Interviewer: The target is a GerMN domain-containing protein from Pseudonocardiaceae: MKRALVMVALLLAGCGVQPTAPIGGSRATGAVIYLVQDGEVTPVLRPTRHESSKLSALELLAEGATPGGLYTTEVPRELGPRSVDGVTVTVTADVAALSTVAVTQIVCTAAIPQPVTLRGGGQTRGPLSCPV

The starting minibinder is: MREMLETYRGLNPENRLHYVFVAIHMLKRAGIPSHRYYKRRYRELIAEGASQEEVEAFFIEIIRVLDQ

Here is the predicted structure of the unmutated complex.
């Protein structure tokens, strides 16, 4: 009886070997997206829980600006970023229908310093450089 | 401005480049005239393919100006 309890306790020691997930202060990771402030395309840092990619930055861009805040966006919420492959950004949205401002926001968010080609809705725009 | 440097160092190299431009924009919003000079230098650093060490030194210079 008492020896069986000791064996159970020893088995529990194995569960404590693996280090816990990172803890403590905030992990200041983020992505810079380009929103509109006072009619100007403007870089804005968004905090993230995970290391960002170009694709995840475009997903954040499509989520838009905080209602009632300092920033606006012309990028549609239904942008649908699908991939970023080198200099080619593929989205679900029709890229021919995007406003010039929306295209600027996307290009600046996706690329520095290389030009970017946008593909979506069977249409292509570019190559385009971030003009800001 | 220790927070900005800590934030910068937590970002991957590509996002560090973008965050330099965030700092330059903060100079502009604060009405600091040298923001035009730093924007020109930023474009030069990008075009030249500056090393990560050069980009960080440039960022530190900018945040010192913001702090004063």
């Amino acid at each position: 009886m008492k020896r069986a309890l000791v064996m159970v306790a020893l088995l529990l020691a194995g569960c404590g070997v693996q280090p816990t997930a990172p803890i403590g202060g905030s992990r200041a990771t983020g992505a810079v997206i380009y929103l509109v402030q006072d009619g100007e395309v403007t870089p804005v840092l968004r905090p993230t829980r995970h290391e960002s990619s170009k694709l995840s930055a475009l997903e954040l861009l499509a989520e838009g600006a905080t209602p009632g805040g300092l920033y606006t966006t012309e990028v549609p919420r239904e942008l649908g970023p699908r991939s970023v492959d080198g200099v080619t950004v593929t989205v679900t949205a029709d890229v021919a229908a995007l406003s010039t401002v929306a295209v600027t926001q996307i290009v600046c968010t996706a690329a520095i310093p290389q030009p970017v080609t946008l593909r979506g809705g069977g249409q292509t725009r570019g190559p385009l450089s971030c003009p800001v | 401005m220790r927070e900005m440097l800590e934030t910068y160092r937590g970002l991957n190299p590509e996002n560090r480049l973008h965050y330099v431009f965030v700092a330059i924009h903060m100079l502009k919003r604060a009405g600091i005239p040298s923001h035009r000079y730093y924007k020109r230098r930023y474009r030069e650093l990008i075009a030249e393919g500056a090393s990560q060490e050069e980009v960080e030194a440039f960022f530190i210079e900018i945040i010192r100006v913001l702090d004063q």

Designer: All structures and binding outcomes here are computed, with no experiments behind them.

Interviewer: What is the expected effect of the binder replacements p.Asn15Ser, p.Val22Leu and p.Lys28Ile?

Designer: They are expected to diminish binding. In helix 2, Leu22 reaches further along a target strand, but Ser15 loses the hydrogen bond to the target's Val32 backbone, and Ile28 loses the salt bridge to its Glu40. Those polar losses may outweigh the added packing.

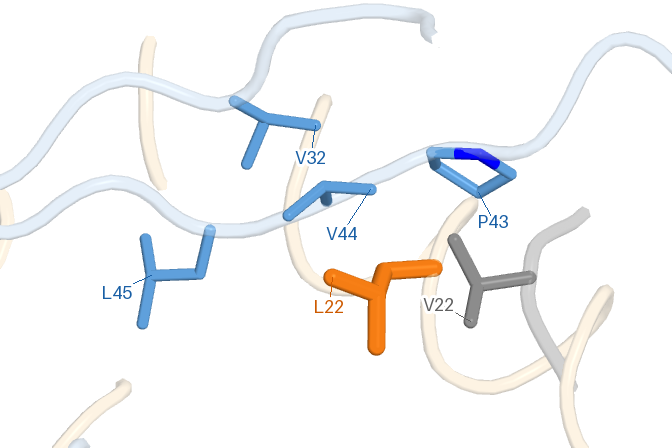
Binder p.Val22Leu, old side chain gray and new orange, with target Val32, Pro43, Val44 and Leu45 in blue. Each close-up shows one of several predicted models, with close polar atoms joined by dashes; some don't hold up in repeat predictions, and the text doesn't count them.

Interviewer: True or false: p.Thr7Ser, p.Glu14Lys and p.Tyr42Phe would favor binding.

Designer: False; they are predicted to disfavor it strongly. Lys14 still lies against the target's Lys54 but cannot form glutamate's salt bridge, and binder Asn15 loses its bond to the target backbone. No single replacement can take the blame.

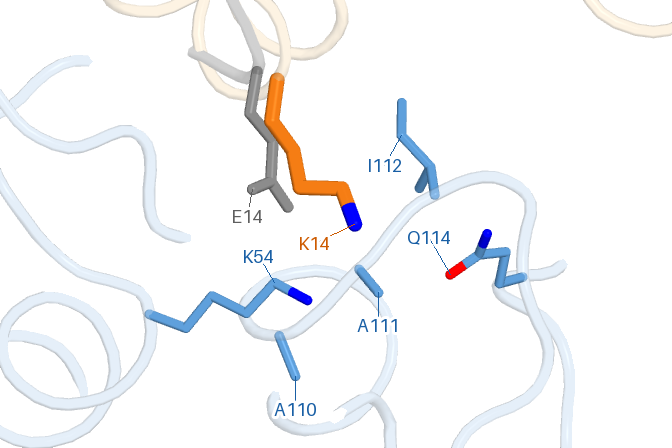
Binder p.Glu14Lys with target Lys54 and Ile112.

Interviewer: Is p.Tyr19Trp likely to make the binder stickier?

Designer: No, likely less sticky. The larger ring still meets the target's Leu45, but the binder shifts, losing contacts with target Gly30, Val32 and Lys54. The extra bulk may fit poorly.

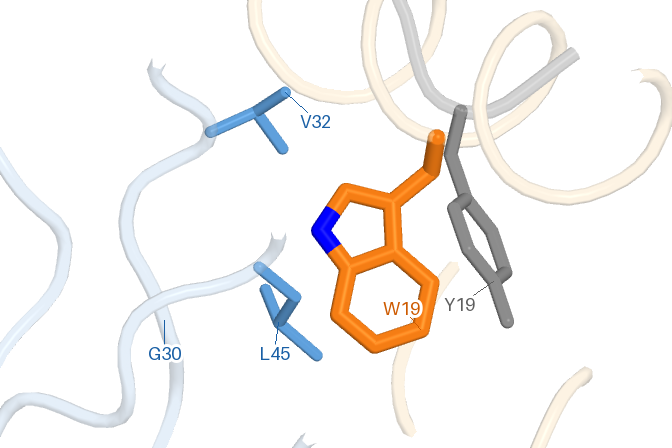
Binder p.Tyr19Trp with target Gly30, Val32 and Leu45.

Interviewer: Would p.Lys28Glu hurt binding?

Designer: Yes, it's predicted to hurt. A salt bridge with the target's Glu40 becomes a pair of neighboring negative charges, which probably repel.

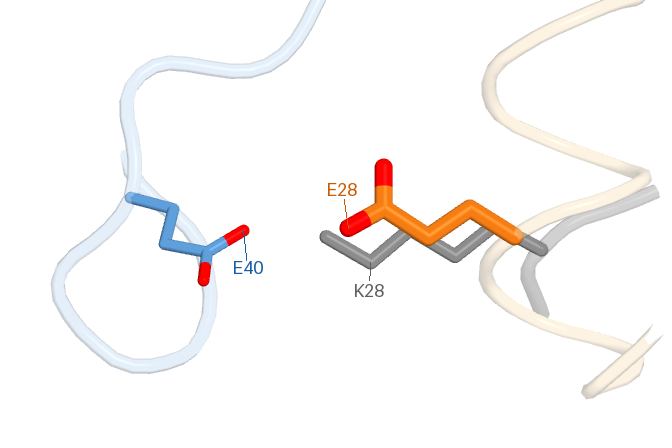
Binder p.Lys28Glu with target Glu40.

Interviewer: Would p.Glu14Asp be worth keeping?

Designer: Not especially; predicted binding barely changes. The binder shifts, and the shorter acid keeps the salt bridge to the target's Lys54 without resting against it. The starting sequence remains the working design.

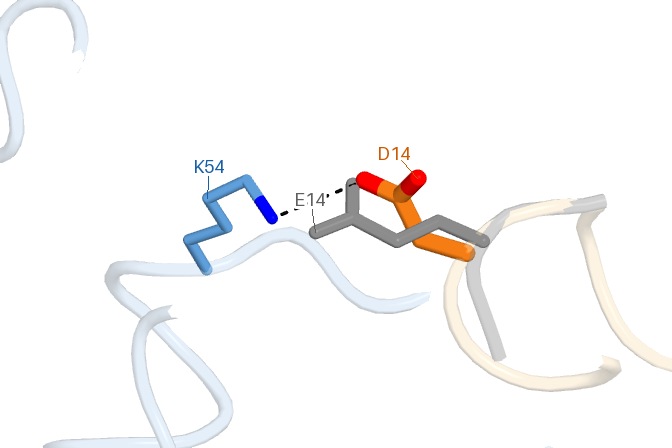
Binder p.Glu14Asp with target Lys54, the old binder overlaid on the new pose.

Interviewer: Is p.Thr7Ile with p.Asn12Ser and p.Phe21Arg an upgrade or a downgrade?

Designer: A predicted downgrade. In the binder's loop, Ser12 loses asparagine's hydrogen bond to the target's Ser52 backbone. Arg21 bonds to target Tyr34 and Val132, but puts a charge on the largely nonpolar patch that phenylalanine covers. Either could contribute.

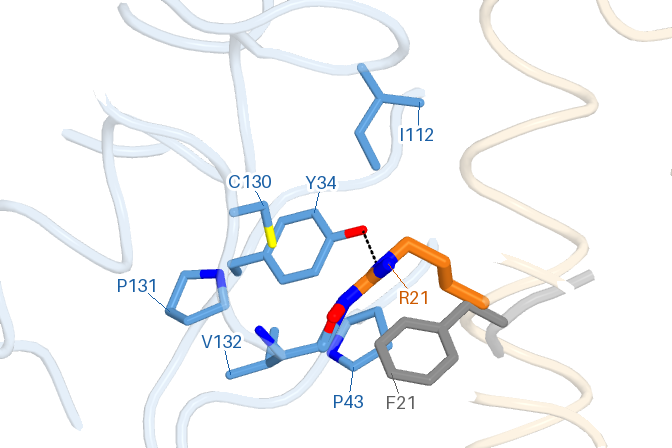
Binder p.Phe21Arg with target Tyr34, Pro43, Ile112 and Val132.

Interviewer: What should p.Glu6Asp, p.Phe21Leu and p.Val55Leu do?

Designer: They are expected to enhance binding, and all three enter the working design. Leu21 keeps phenylalanine's contact with the target's Val132 but not with its Tyr34 or Pro43. Binder positions 6 and 55 have no stable target contact before or after, so the contacts don't explain the gain.

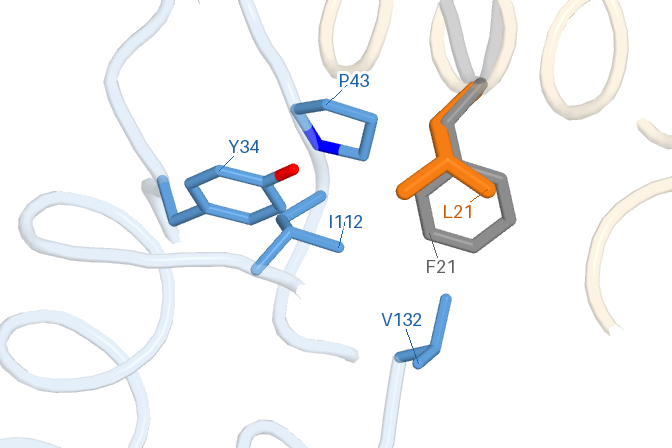
Binder p.Phe21Leu with target Tyr34, Pro43, Ile112 and Val132.

Interviewer: True or false: p.Arg29Gln with p.Arg43Ala would improve on that working design.

Designer: False; modelled binding weakens. Neutral Gln29 gives up the salt bridge to the target's Asp38 and only grazes its Gln37. In helix 3, Ala43 loses just a faint contact with target Pro131, so the missing charge pair seems the likelier cause.

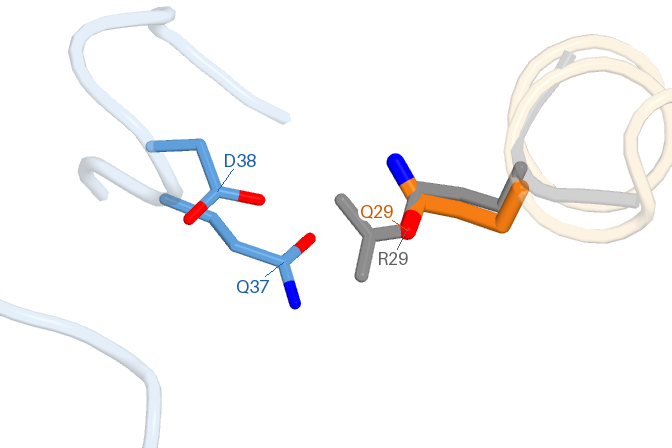
Binder p.Arg29Gln with target Gln37 and Asp38.

Interviewer: Is p.Tyr19Phe likely to make it stickier?

Designer: No, likely less sticky. Without its hydroxyl, the ring keeps the target's Leu45 and adds its Leu12 as the binder repositions. Contacts also appear elsewhere, leaving the decline unexplained.

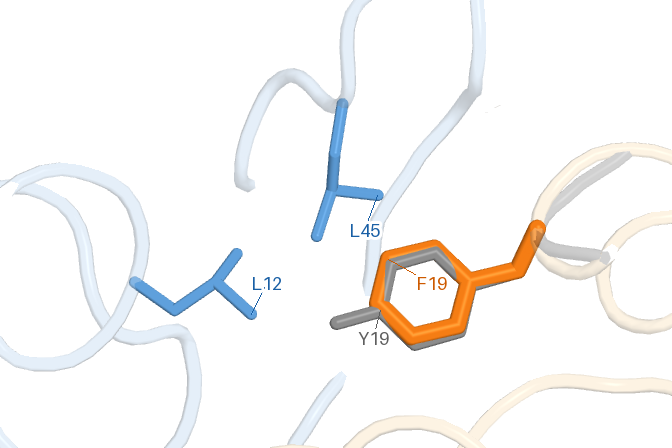
Binder p.Tyr19Phe with target Leu12 and Leu45, the old binder overlaid on the new pose.

Interviewer: Would p.Glu14Lys with p.Arg29Gln hurt?

Designer: Yes, it's predicted to hurt badly. The pair removes the salt-bridge partners of the target's Lys54 and Asp38, perhaps loosening both ends of binder helix 2. No reliable bound arrangement emerges, so the new contacts are unknown.

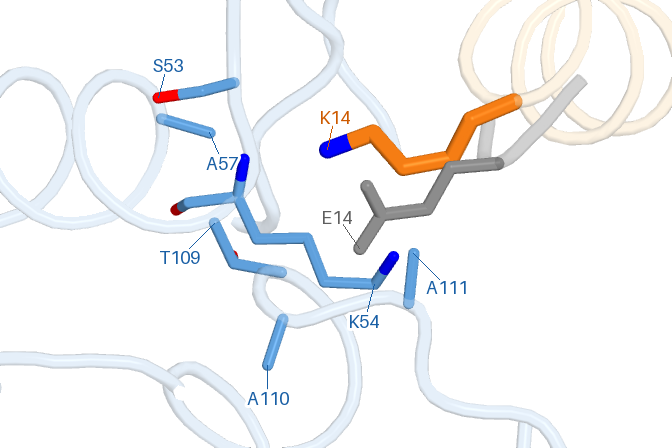
Binder p.Glu14Lys with target Ser53, Lys54 and Ala57.

Interviewer: Would p.Asn15His, p.Arg29Gln and p.Tyr42Asn be worth adopting?

Designer: No, predicted binding declines sharply. In the working design, Asn15 bonds to target Ser52, Arg29 pairs with target Asp38, and Tyr42 brushes target Ile112. Disturbing them together may cost too much, though the variant cannot be placed with confidence.

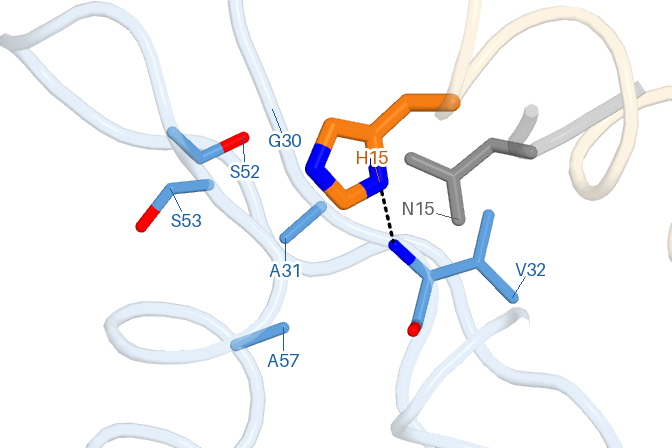
Binder p.Asn15His with target Ala31, Val32 and Ser52.

Interviewer: Is p.Glu14Arg an upgrade or a downgrade?

Designer: A predicted upgrade, and it is carried forward. Arginine gives up the salt bridge to the target's Lys54 but lies along that residue and Ser53, hydrogen bonding to the target's Ser52 side chain and both serines' backbones. Lysine carries the same charge, so the benefit plausibly comes from arginine's reach and its several hydrogen bond donors.

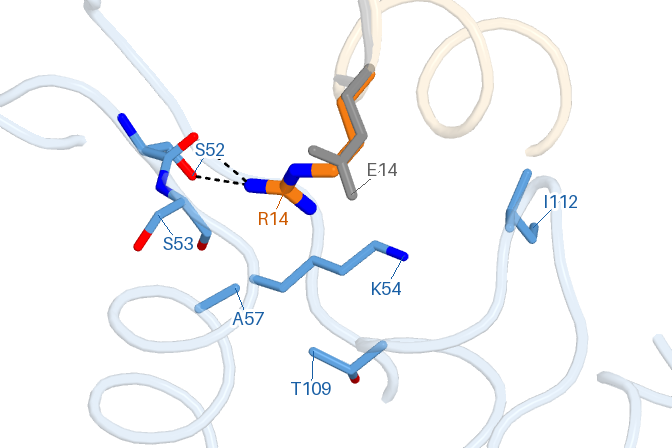
Binder p.Glu14Arg with target Ser52, Ser53 and Lys54, the old binder overlaid on the new pose.

Interviewer: What is the expected effect of p.Tyr19Ser?

Designer: It is expected to diminish binding greatly. Serine is probably too small to cover the target's Leu45 as tyrosine does, although the complex is too uncertain to show new contacts.

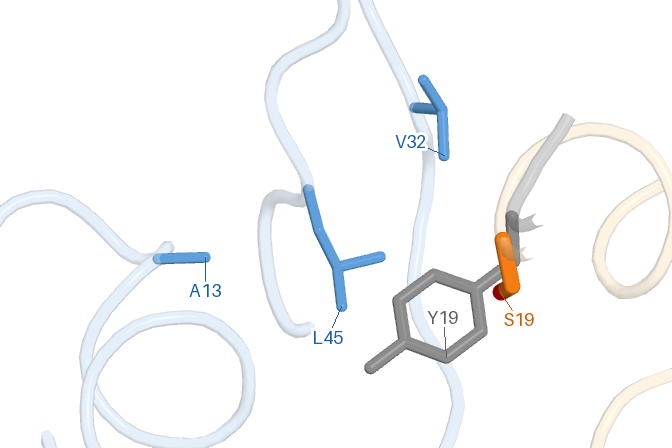
Binder p.Tyr19Ser with target Ala13, Val32 and Leu45.

Interviewer: True or false: p.Asn12Thr with p.Ala30Trp would favor binding.

Designer: False; computed binding falls. Thr12 merely skims the target's Ser52, losing the backbone hydrogen bond, while binder position 30 stays out of steady contact. Like serine, threonine may be too short to stand in for Asn12.

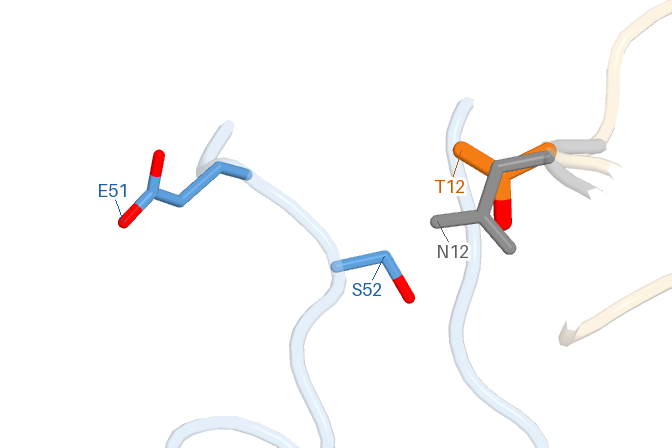
Binder p.Asn12Thr with target Glu51 and Ser52.

Interviewer: Are p.Glu3Leu and p.Tyr19Arg likely to make it stickier?

Designer: No, likely far less sticky. Arg19 loses the target's Leu45, the binder moves, and its Asn12 and Arg14 lose hydrogen bonds to the target's serine loop. Binder position 3 makes no lasting contact either way, which points toward the lost ring.

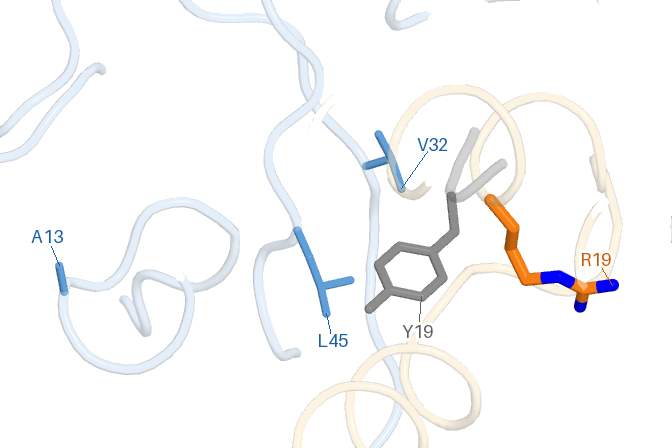
Binder p.Tyr19Arg with target Ala13, Val32 and Leu45.

Interviewer: Would p.Arg14Leu with p.Met26Phe hurt?

Designer: Yes, it's predicted to hurt a great deal. Leu14 still touches the target's Lys54, but its nonpolar side chain cannot bond to target Ser52 or Ser53, the probable cost. Neither residue at binder position 26 engages the target steadily here.

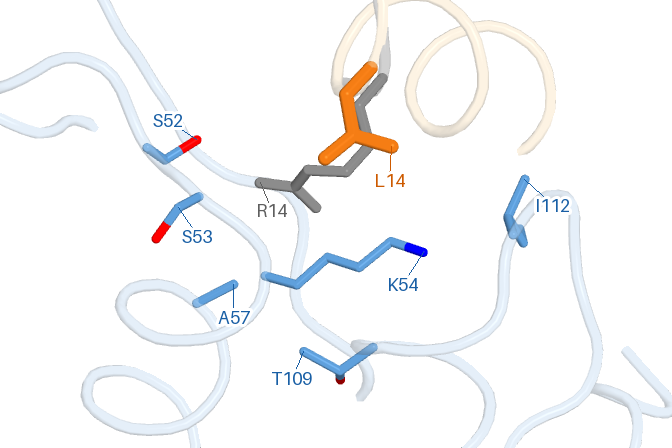
Binder p.Arg14Leu with target Ser52, Ser53 and Lys54.

Interviewer: Would p.Tyr42Phe with p.Ile46Ala be worth keeping?

Designer: Yes, predicted binding improves, and both are kept. In helix 3, Phe42 settles against the target's Ile112, which tyrosine only brushes, while Ala46 retains the contact with target Pro113. Trimming both side chains may let the helix fit this nonpolar loop better, but neither replacement is tested alone.

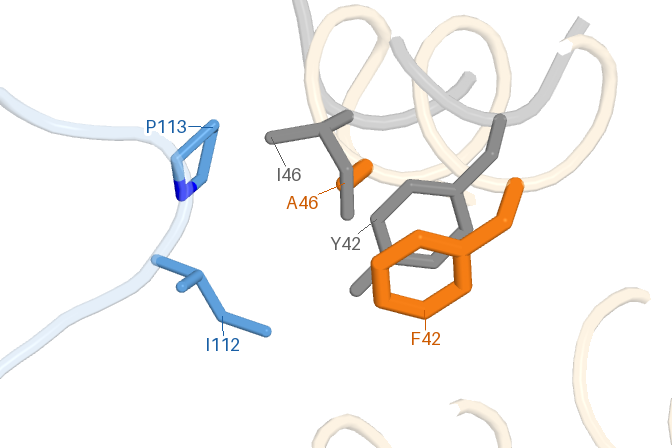
Binder p.Ile46Ala and p.Tyr42Phe with target Ile112 and Pro113.

Interviewer: Which design comes out best overall?

Designer: The one carrying p.Glu6Asp, p.Glu14Arg, p.Phe21Leu, p.Tyr42Phe, p.Ile46Ala and p.Val55Leu. It has a confidently modelled interface and is predicted to bind far better than the start: MREMLDTYRGLNPRNRLHYVLVAIHMLKRAGIPSHRYYKRRFRELAAEGASQEELEAFFIEIIRVLDQ

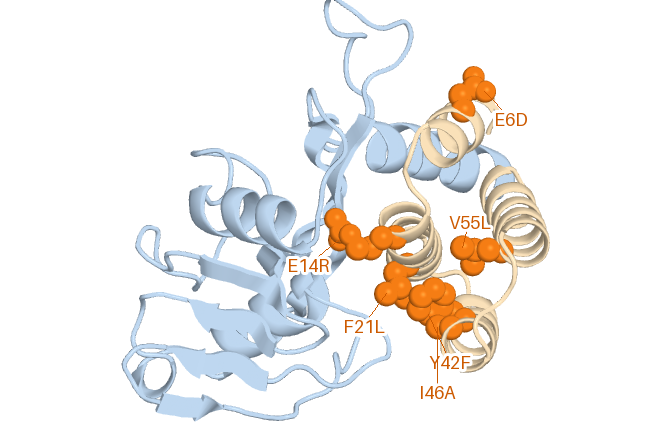
The final complex, target pale blue and binder pale orange, with side chains that differ from the start as orange spheres.

Interviewer: What does this target want from a binder?

Designer: The predictions favor a helix with polar anchors at both ends. At one end, binder Asn12, Arg14 and Asn15 hydrogen bond to the target's Ser52 and Ser53 loop and its Val32 backbone. At the other, positive Lys28 and Arg29 pair with the target's Glu40 and Asp38.

Between them, binder His18, Leu21, Val22 and His25 cover the target surface around Val32, Tyr34, Pro43 and Val132. Binder Tyr19 rests on target Leu45 and is favored over every alternative tried, even other aromatics. On helix 3, nonpolar Phe42 and small Ala46 together suit the target's Ile112 and Pro113.

The predictions argue against replacing binder Tyr19 or putting an acid at position 28. With less certainty, because these come in combinations, they also disfavor lysine or leucine at 14, glutamine at 29, and giving up the asparagines at 12 and 15.